A binder for this site on the Stage 0 sporulation protein A homolog has to cover a small nonpolar patch on a helix while accommodating the charged side chains around it, both basic and acidic. Every structure and outcome here is computed, with the effect of each edit inferred from a predicted interface rather than measured.

Target sequence: MRILLVEDELRMAQALCELLRQEKDEVDHFADGLEGLEAIETGIYDVVILDVMLPHMNGFEIVKRARQKGIHTPVLMLTAKGEVDDKVMGLDCGADDYLTKPFATKELLARIRALTRRQTGDIDGLLHFGDITLNTHTLTLSCNENSVKLSEKEFHILEYLIANQGQILTREQLALKIWGYDSEAEYNNVEVYISFTRRKLRFVNAKTEIKAIRGIGYELRDENV

Starting binder: MDDDEEELERLIDRLLEIFSEEVLEQFLDRVQNGDGSPPPQSLAEFARAMREFLDEFERARRR

The two are predicted to dock like this:
């Protein structure tokens, strides 16, 4: 899971990043509200953890602008104790949940899991598109009675395409989603992993395919579109 | 562009008949970092590098 953390207090940010990475999550951190908004607009995150008080743009404004651009990534707001108006404001701006500081580690993780499960819309860990099913627990691609195990990168490619069905994802978006901002991965690797994933789709005899859109990127197509 | 991507996919299918995905990941690393040369800047350059690697391997196997 890829998590965006926007928090200007560096010791807290470092502690949160360490906690989330121990849970095997990928975390990108920004200390500035404007940079946080730009990151949200890439559409690569599964959940955003967002402090209210940030330099240049506060957390409520960030959520409001993201929602106005049609970005529906789940947002967990971090609020200070006793900020009742902030909690109401966060809900009015389109935040999905909030958490008052100080908070327990287990409470943070539980809220993140609840938000990401709701976004997938499938409580049994299955993602569906066209004639394929992804099992998010076993990393298994299925079509009718055929199935195959996916590598982690193949799984994340299909998961990302399914979450953004009807959209063309650029090579840059795929590279950032799979390898992250601080990765040394080259954009040419995207085509190789797309080919790996296409081979798995052919193996299960799926009619669903990954279509390249010339000069732009990739989308997941059901032939009966 | 579709022609370049189709060629790359055919090359990868050929390589996956011979090698595991893990070994192909090693090909990627070698192509991008192998001899200090600049990494490929286009899909066509990348496909050419992959084709050269496949040819080199097939020659070595005939020894």
């Amino acid at each position: 899971m890829r998590i965006l953390l926007v928090e200007d207090e560096l010791r807290m940010a470092q502690a949160l990043c360490e906690l989330l990475r121990q849970e095997k999550d990928e975390v990108d951190h920004f200390a500035d509200g404007l940079e946080g908004l730009e990151a949200i607009e890439t559409g690569i995150y599964d959940v955003v953890i967002l402090d209210v008080m940030l330099p240049h743009m506060n957390g409520f404004e960030i959520v409001k602008r993201a929602r106005q651009k049609g970005i529906h990534t789940p947002v967990l707001m971090l609020t200070a104790k006793g900020e009742v108006d902030d909690k109401v404001m966060g809900l009015d701006c389109g935040a999905d949940d909030y958490l008052t500081k100080p908070f327990a580690t287990k409470e943070l993780l539980a809220r993140i899991r609840a938000l990401t499960r709701r976004q997938t819309g499938d409580i049994d860990g299955l993602l569906h598109f066209g004639d394929i099913t992804l099992n998010t627990h076993t990393l298994t691609l299925s079509c009718n009675e055929n199935s195959v195990k996916l590598s982690e990168k193949e799984f994340h490619i299909l998961e990302y395409l399914i979450a953004n069905q009807g959209q063309i994802l650029t090579r840059e978006q795929l590279a950032l989603k799979i390898w992250g901002y601080d990765s040394e991965a080259e954009y040419n690797n995207v085509e190789v992993y797309i080919s790996f994933t296409r081979r798995k789709l052919r193996f299960v005899n799926a009619k669903t395919e990954i279509k390249a859109i010339r000069g732009i990127g990739y989308e997941l197509r059901d032939e009966n579109v | 562009m579709d022609d370049d991507e189709e060629e790359l996919e055919r090359l990868i299918d050929r390589l996956l008949e011979i090698f595991s995905e893990e070994v192909l990941e090693q090909f990627l690393d070698r192509v991008q970092n192998g001899d200090g040369s600049p990494p490929p800047q286009s899909l066509a350059e990348f496909a050419r590098a992959m084709r050269e690697f496949l040819d080199e391997f097939e020659r070595a196997r005939r020894r």

The binder has 63 residues and three helices; all residues numbered above 63 belong to the target. Binder I12, L16, L24, L28 and F46 cover target V192 and F196, while E5, E9 and D13 on helix 1 form salt bridges with the cluster of R198, R199 and R202. This design is the first incumbent, and each variant is built on the incumbent and compared with it.

M1->G/L43->Y comes out level in the prediction and is not kept. Binder M1 only grazes target R214, and L43 on helix 3 rests against E191. The variant cannot be placed reliably, so what the tyrosine does is unknown.

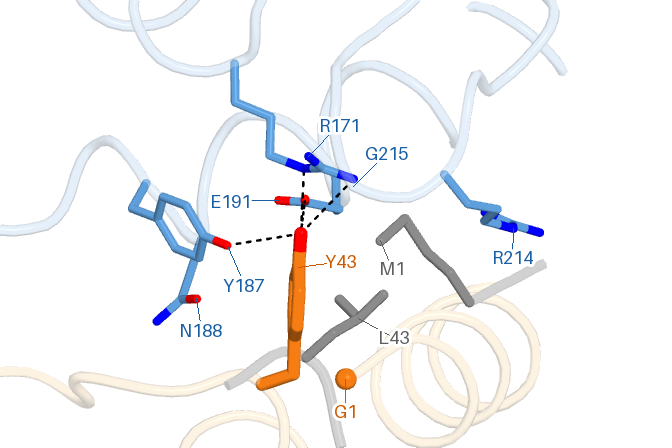
L43->Y/M1->G near target N188, E191 and R214, with old side chains gray, new ones orange and target residues blue. These views use one predicted model apiece and draw its polar contacts as dashes; a bond that most other predictions lack is treated as absent in the text.

L8->R/E9->K/D13->E/F46->Y is disfavored by the calculation. In the incumbent, L8 lies against target E191, F46 against V192, and both acids pair with arginines. The new geometry is uncertain, but a lysine at position 9 would plausibly turn attraction to R198 and R202 into repulsion.

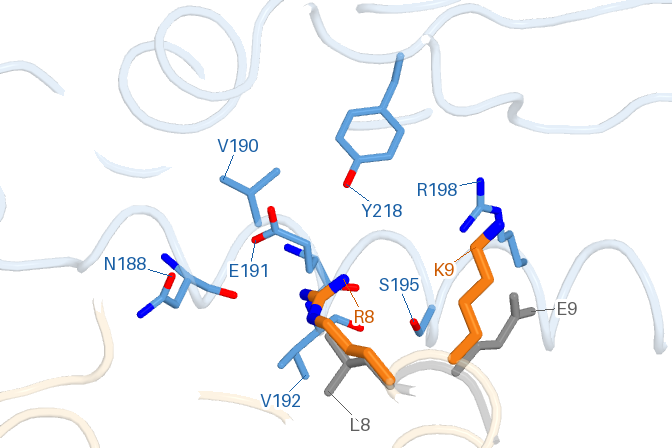
L8->R/E9->K laid onto the incumbent's pose, near target E191, S195 and R198.

E17->Q/E21->R comes out behind. Binder E17 hardly reaches target R199, whereas E21 on helix 2 lies on F196 and pairs with K200, close to the like-charged E154. No dependable pose emerges; arginine may simply exchange repulsion from E154 for repulsion from K200.

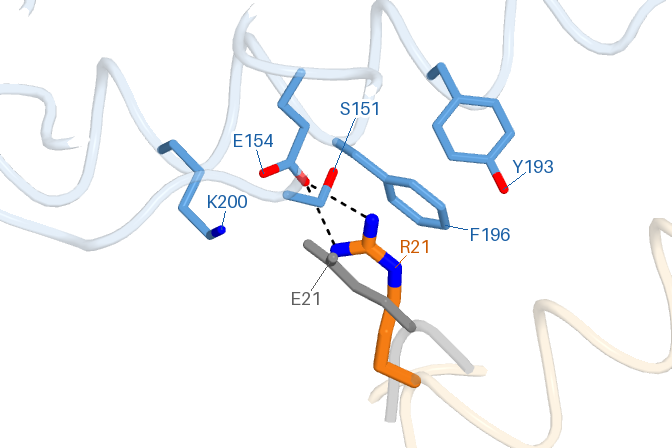
E21->R among target E154, F196 and K200.

For E5->A/E21->T/L43->M the prediction is about even, and the incumbent stays. The edits remove the acids that pair with target R198 and K200 and alter the side chain against E191. With the variant's placement unresolved, the contacts do not explain this tolerance.

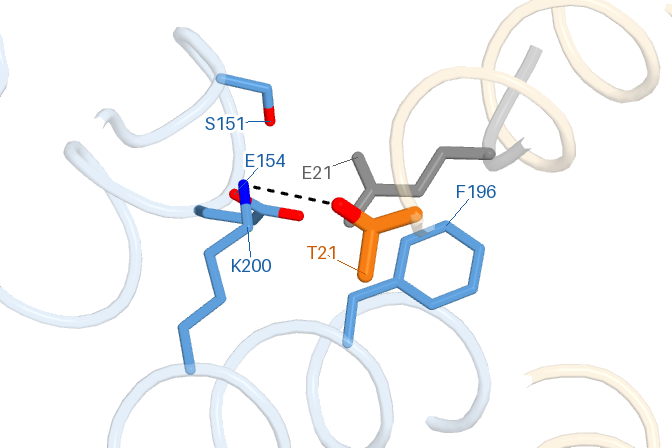
E21->T beside target S151, E154, F196 and K200.

The calculation disfavors L16->Q/E21->R. Binder L16 covers target F196 and R199, a job a polar amide probably does less well. Arginine at 21 again accompanies a loss, though with a second edit and no trustworthy pose its share is unclear.

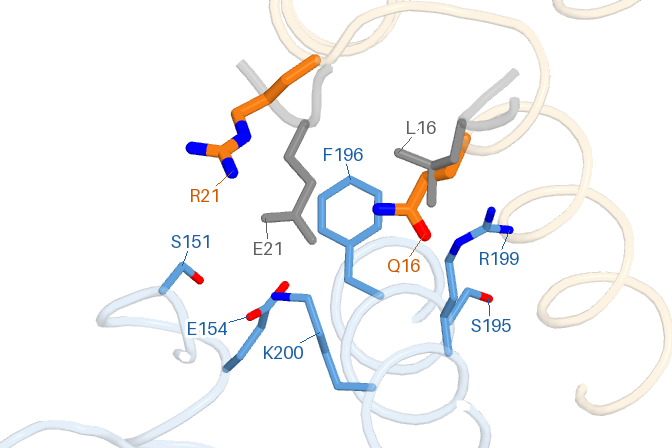
L16->Q/E21->R laid onto the incumbent's pose, near target F196, R199 and K200.

I12->E/Q32->N falls behind in the prediction. Binder I12 sits centrally on target V192, S195 and F196, and Q32 hydrogen-bonds to N189. The variant has no settled pose, but the cost of stripping water from a carboxylate on a nonpolar patch is a likely cause.

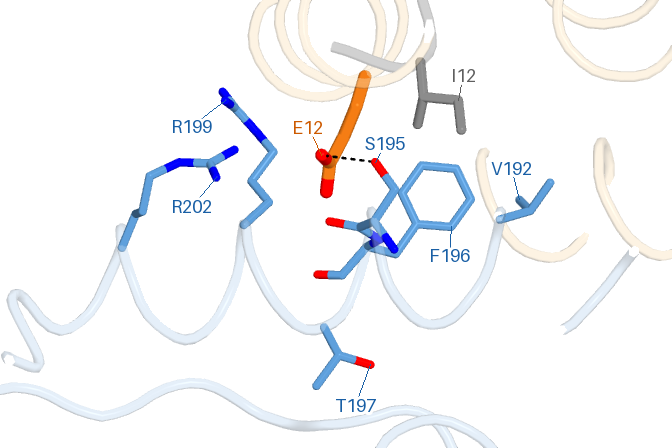
I12->E facing target V192, S195 and F196.

L43->N/F46->Q comes out level and is set aside. Binder N43 still rests on target E191, while Q46 only skims N188, N189 and V192, and Q32 loses its hydrogen bond to N189. The phenyl ring's contact with V192 appears dispensable in this setting.

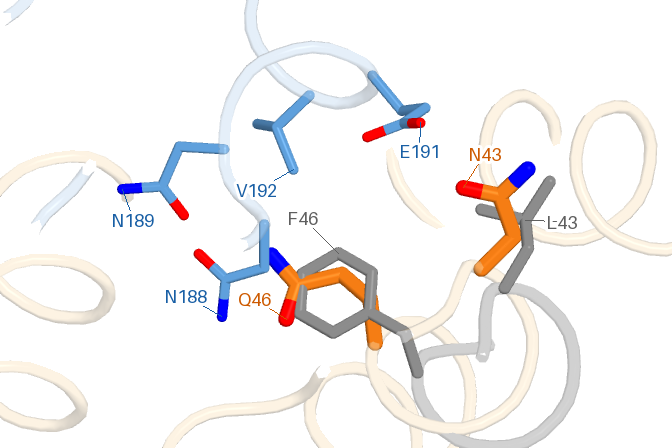
L43->N/F46->Q beside target N188, N189, E191 and V192.

E21->K/L24->I/E25->Q/P40->E is disfavored. The edits touch the salt bridge to target K200, the packing on F196, the hydrogen bond to Y193 and the loop whose backbone bonds to N188. Another positive charge near K200 is suspect, but no reliable structure separates these effects.

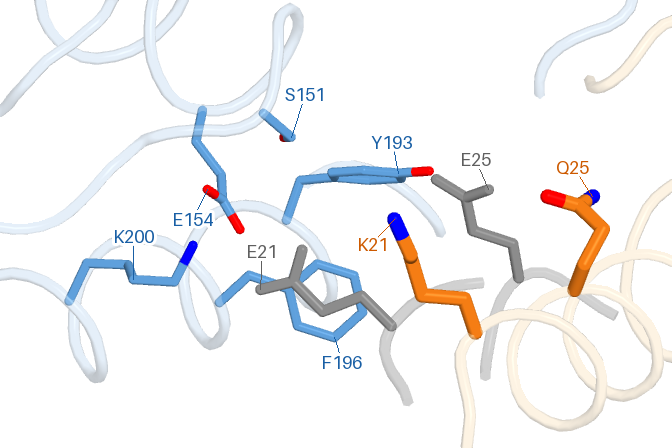
E21->K/E25->Q laid onto the incumbent's pose, near target E154, Y193 and K200.

The prediction puts D13->N/E21->L behind. Neither new side chain can keep the salt bridges to target R199, R202 and K200. The pose is uncertain, and those pairings may have been given up with too little in return.

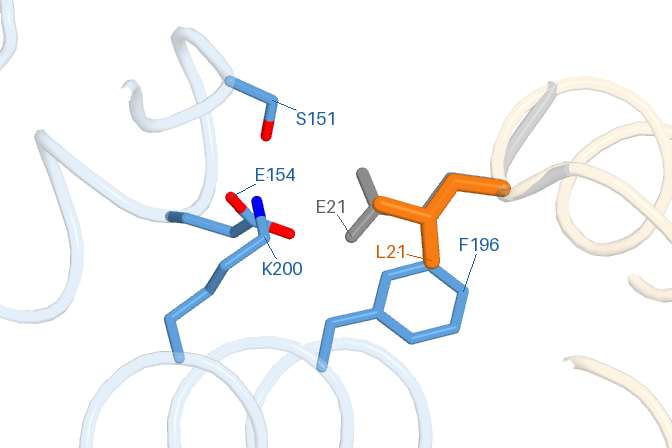
E21->L laid onto the incumbent's pose, near target E154, F196 and K200.

D13->W/L28->V is favored by the calculation and becomes the incumbent. In place of the aspartate's salt bridges, W13 lies against target R198, R199 and R202 and hydrogen-bonds to the S195 backbone. A broad, electron-rich indole suits arginine side chains, which may explain the gain. Binder V28 keeps the contact with V192, and E9 loses its bridge to R202 while settling against S195.

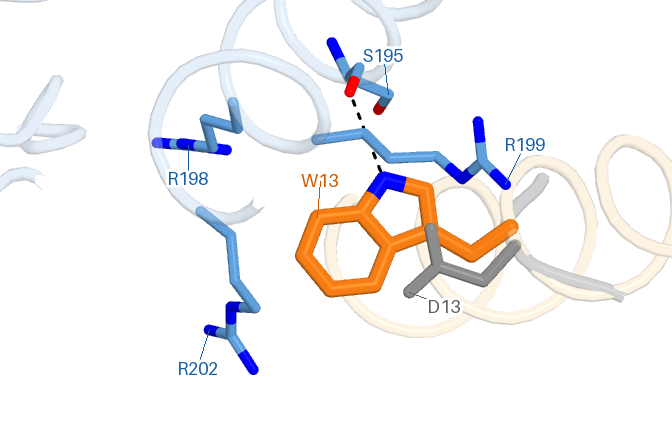
D13->W among target S195, R198, R199 and R202.

E25->W/Q32->Y comes out far behind. Binder E25 hydrogen-bonds to target Y193 and lies against both Y193 and F196, while Q32 now only brushes the loop from Y187 to N189. The variant cannot be positioned with confidence; a lost hydrogen bond and crowding by two large rings are both plausible.

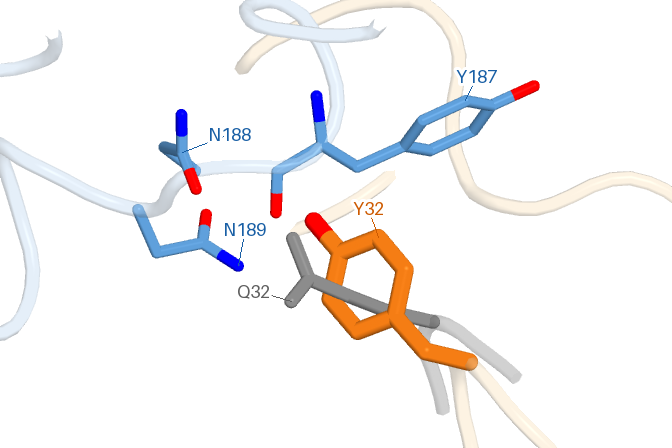
Q32->Y laid onto the incumbent's pose, near target Y187, N188 and N189.

E21->Q/D29->H/D35->E/F46->L comes out ahead, and all four edits carry forward. Binder Q21 stays on target F196 and trades the K200 salt bridge for a hydrogen bond to E154, suggesting that a neutral amide fits well between opposite charges. L46 meets N188 instead of V192, and W13 adds a hydrogen bond to the S195 side chain. Positions 29 and 35 make no lasting target contact before or after.

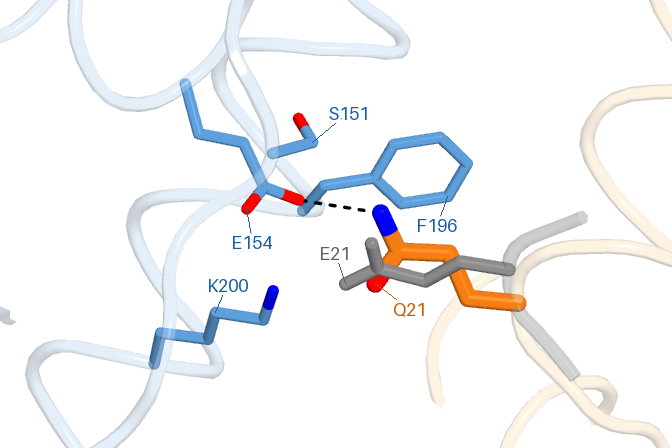
E21->Q among target E154, F196 and K200.

The calculation favors V28->I/Q41->Y, which takes over as incumbent. Binder I28 offers target V192 a slightly larger branched side chain. In the loop, Y41 lies against Y187 where glutamine had no steady partner, and S42 gains a backbone hydrogen bond to N188. Either fuller packing or a better anchored loop could account for the result.

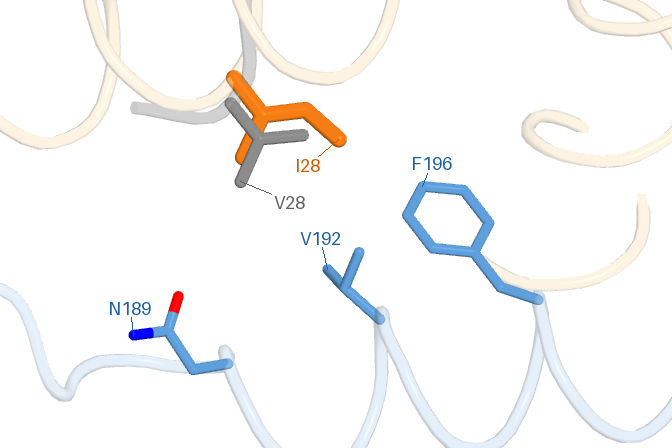
V28->I near target N189, V192 and F196.

F19->I/Q32->N/M50->L moves ahead in the prediction and is kept. The shorter N32 retains the hydrogen bond to the backbone of target Y187, gives up the one to N189 and lies against E186. Binder H29 also gains contact with E186, and L8 with E191. Positions 19 and 50 have no steady target contact, so any contribution is presumably indirect. Q32->N also appeared alongside I12->E, which strengthens the suspicion that the glutamate caused that loss.

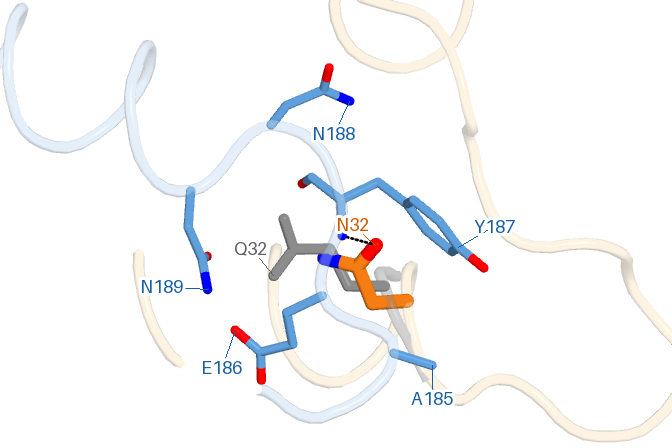
Q32->N beside target E186, Y187, N188 and N189.

Q21->L/S42->N/L43->E is strongly disfavored, and no reliable pose emerges. Leucine cannot replace the hydrogen bond from binder Q21 to target E154. Glutamate at 43 would put an acid against E191, right beside the backbone link from binder position 42 to N188. Both are plausible penalties, though neither is isolated.

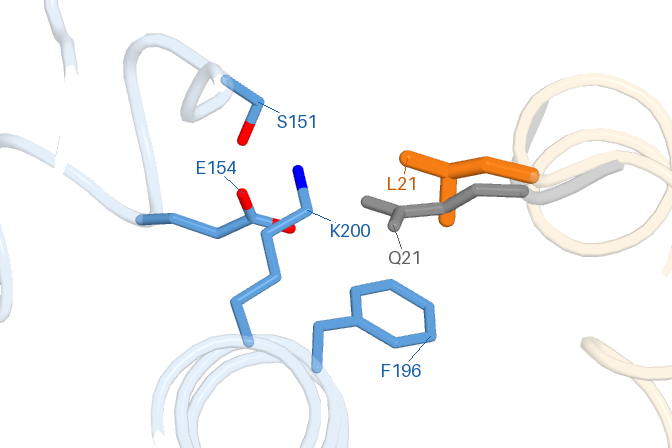
Q21->L laid onto the incumbent's pose, near target E154, F196 and K200.

L43->V/L46->I comes out behind. Binder V43 keeps target E191 but no longer reaches N188, which I46 still contacts. On helix 2, H29 and N32 lose their hold on E186, although N32 gains a hydrogen bond to N189. Branching close to the backbone in helix 3 may shift how the neighboring helix sits.

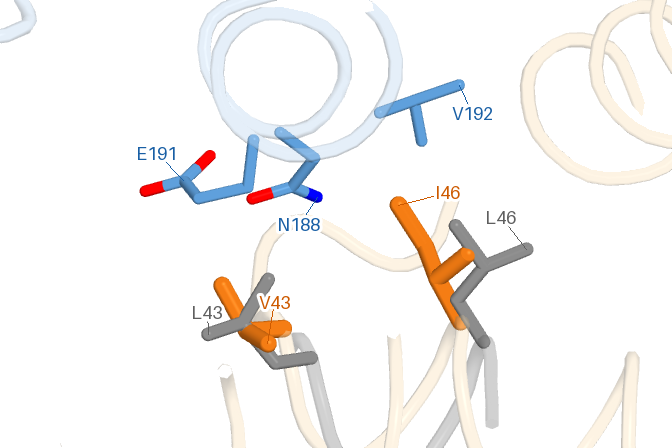
L43->V/L46->I near target N188, E191 and V192.

W13->D/H29->R/Y41->R is disfavored by the calculation. Binder D13 restores the salt bridges to target R199 and R202, and E9 regains R202, but the indole's packing and hydrogen bonds are gone. R29 lets go of E186, R41 only grazes Y187, and the contacts of M1 with A212, E9's hydrogen bond with S195 and P39 with Y187 disappear. The recovered charge pairs apparently do not cover these combined losses.

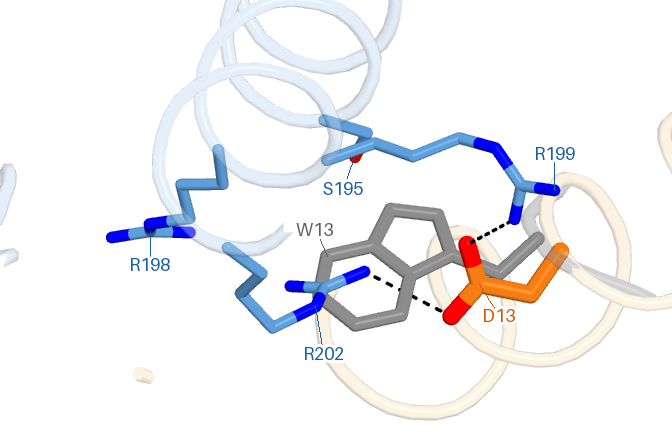
W13->D among target S195, R198, R199 and R202.

The best design overall carries D13->W/F19->I/E21->Q/L28->I/D29->H/Q32->N/D35->E/Q41->Y/F46->L/M50->L. It comes out far ahead of the start in the prediction, with a confidently modelled interface.

Final binder: MDDDEEELERLIWRLLEIISQEVLEQFIHRVNNGEGSPPPYSLAELARALREFLDEFERARRR

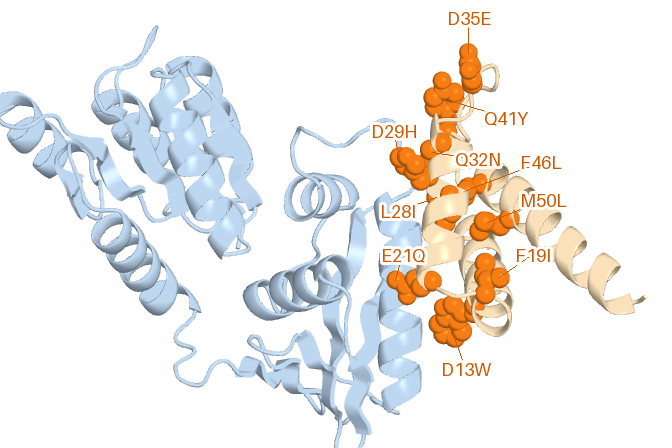
The final complex, with the target pale blue, the binder pale orange and side chains that differ from the start as orange spheres.

The predictions favor a nonpolar center, with binder I12, L16, L24 and I28 covering target V192 and F196. At the arginine cluster they favor a mixture: acids at binder positions 5 and 9 to pair with R198, and tryptophan at 13 to lie along the arginines and hydrogen-bond to S195. On helix 2, the preferred design has a neutral amide at 21 for target E154 and a glutamate at 25 for Y193. The target loop from E186 to N188 is held by polar H29 and N32, aromatic Y41, backbone hydrogen bonds from 40 and 42, and leucines at 43 and 46.

Because edits always come in groups, preferences at single positions remain inferences. With that limit, the predictions argue against a charge at binder position 12, a positive charge at 9 or 21, leucine at 21, an acid at 43, large aromatics at 25 and 32 together, and paired beta-branched side chains at 43 and 46.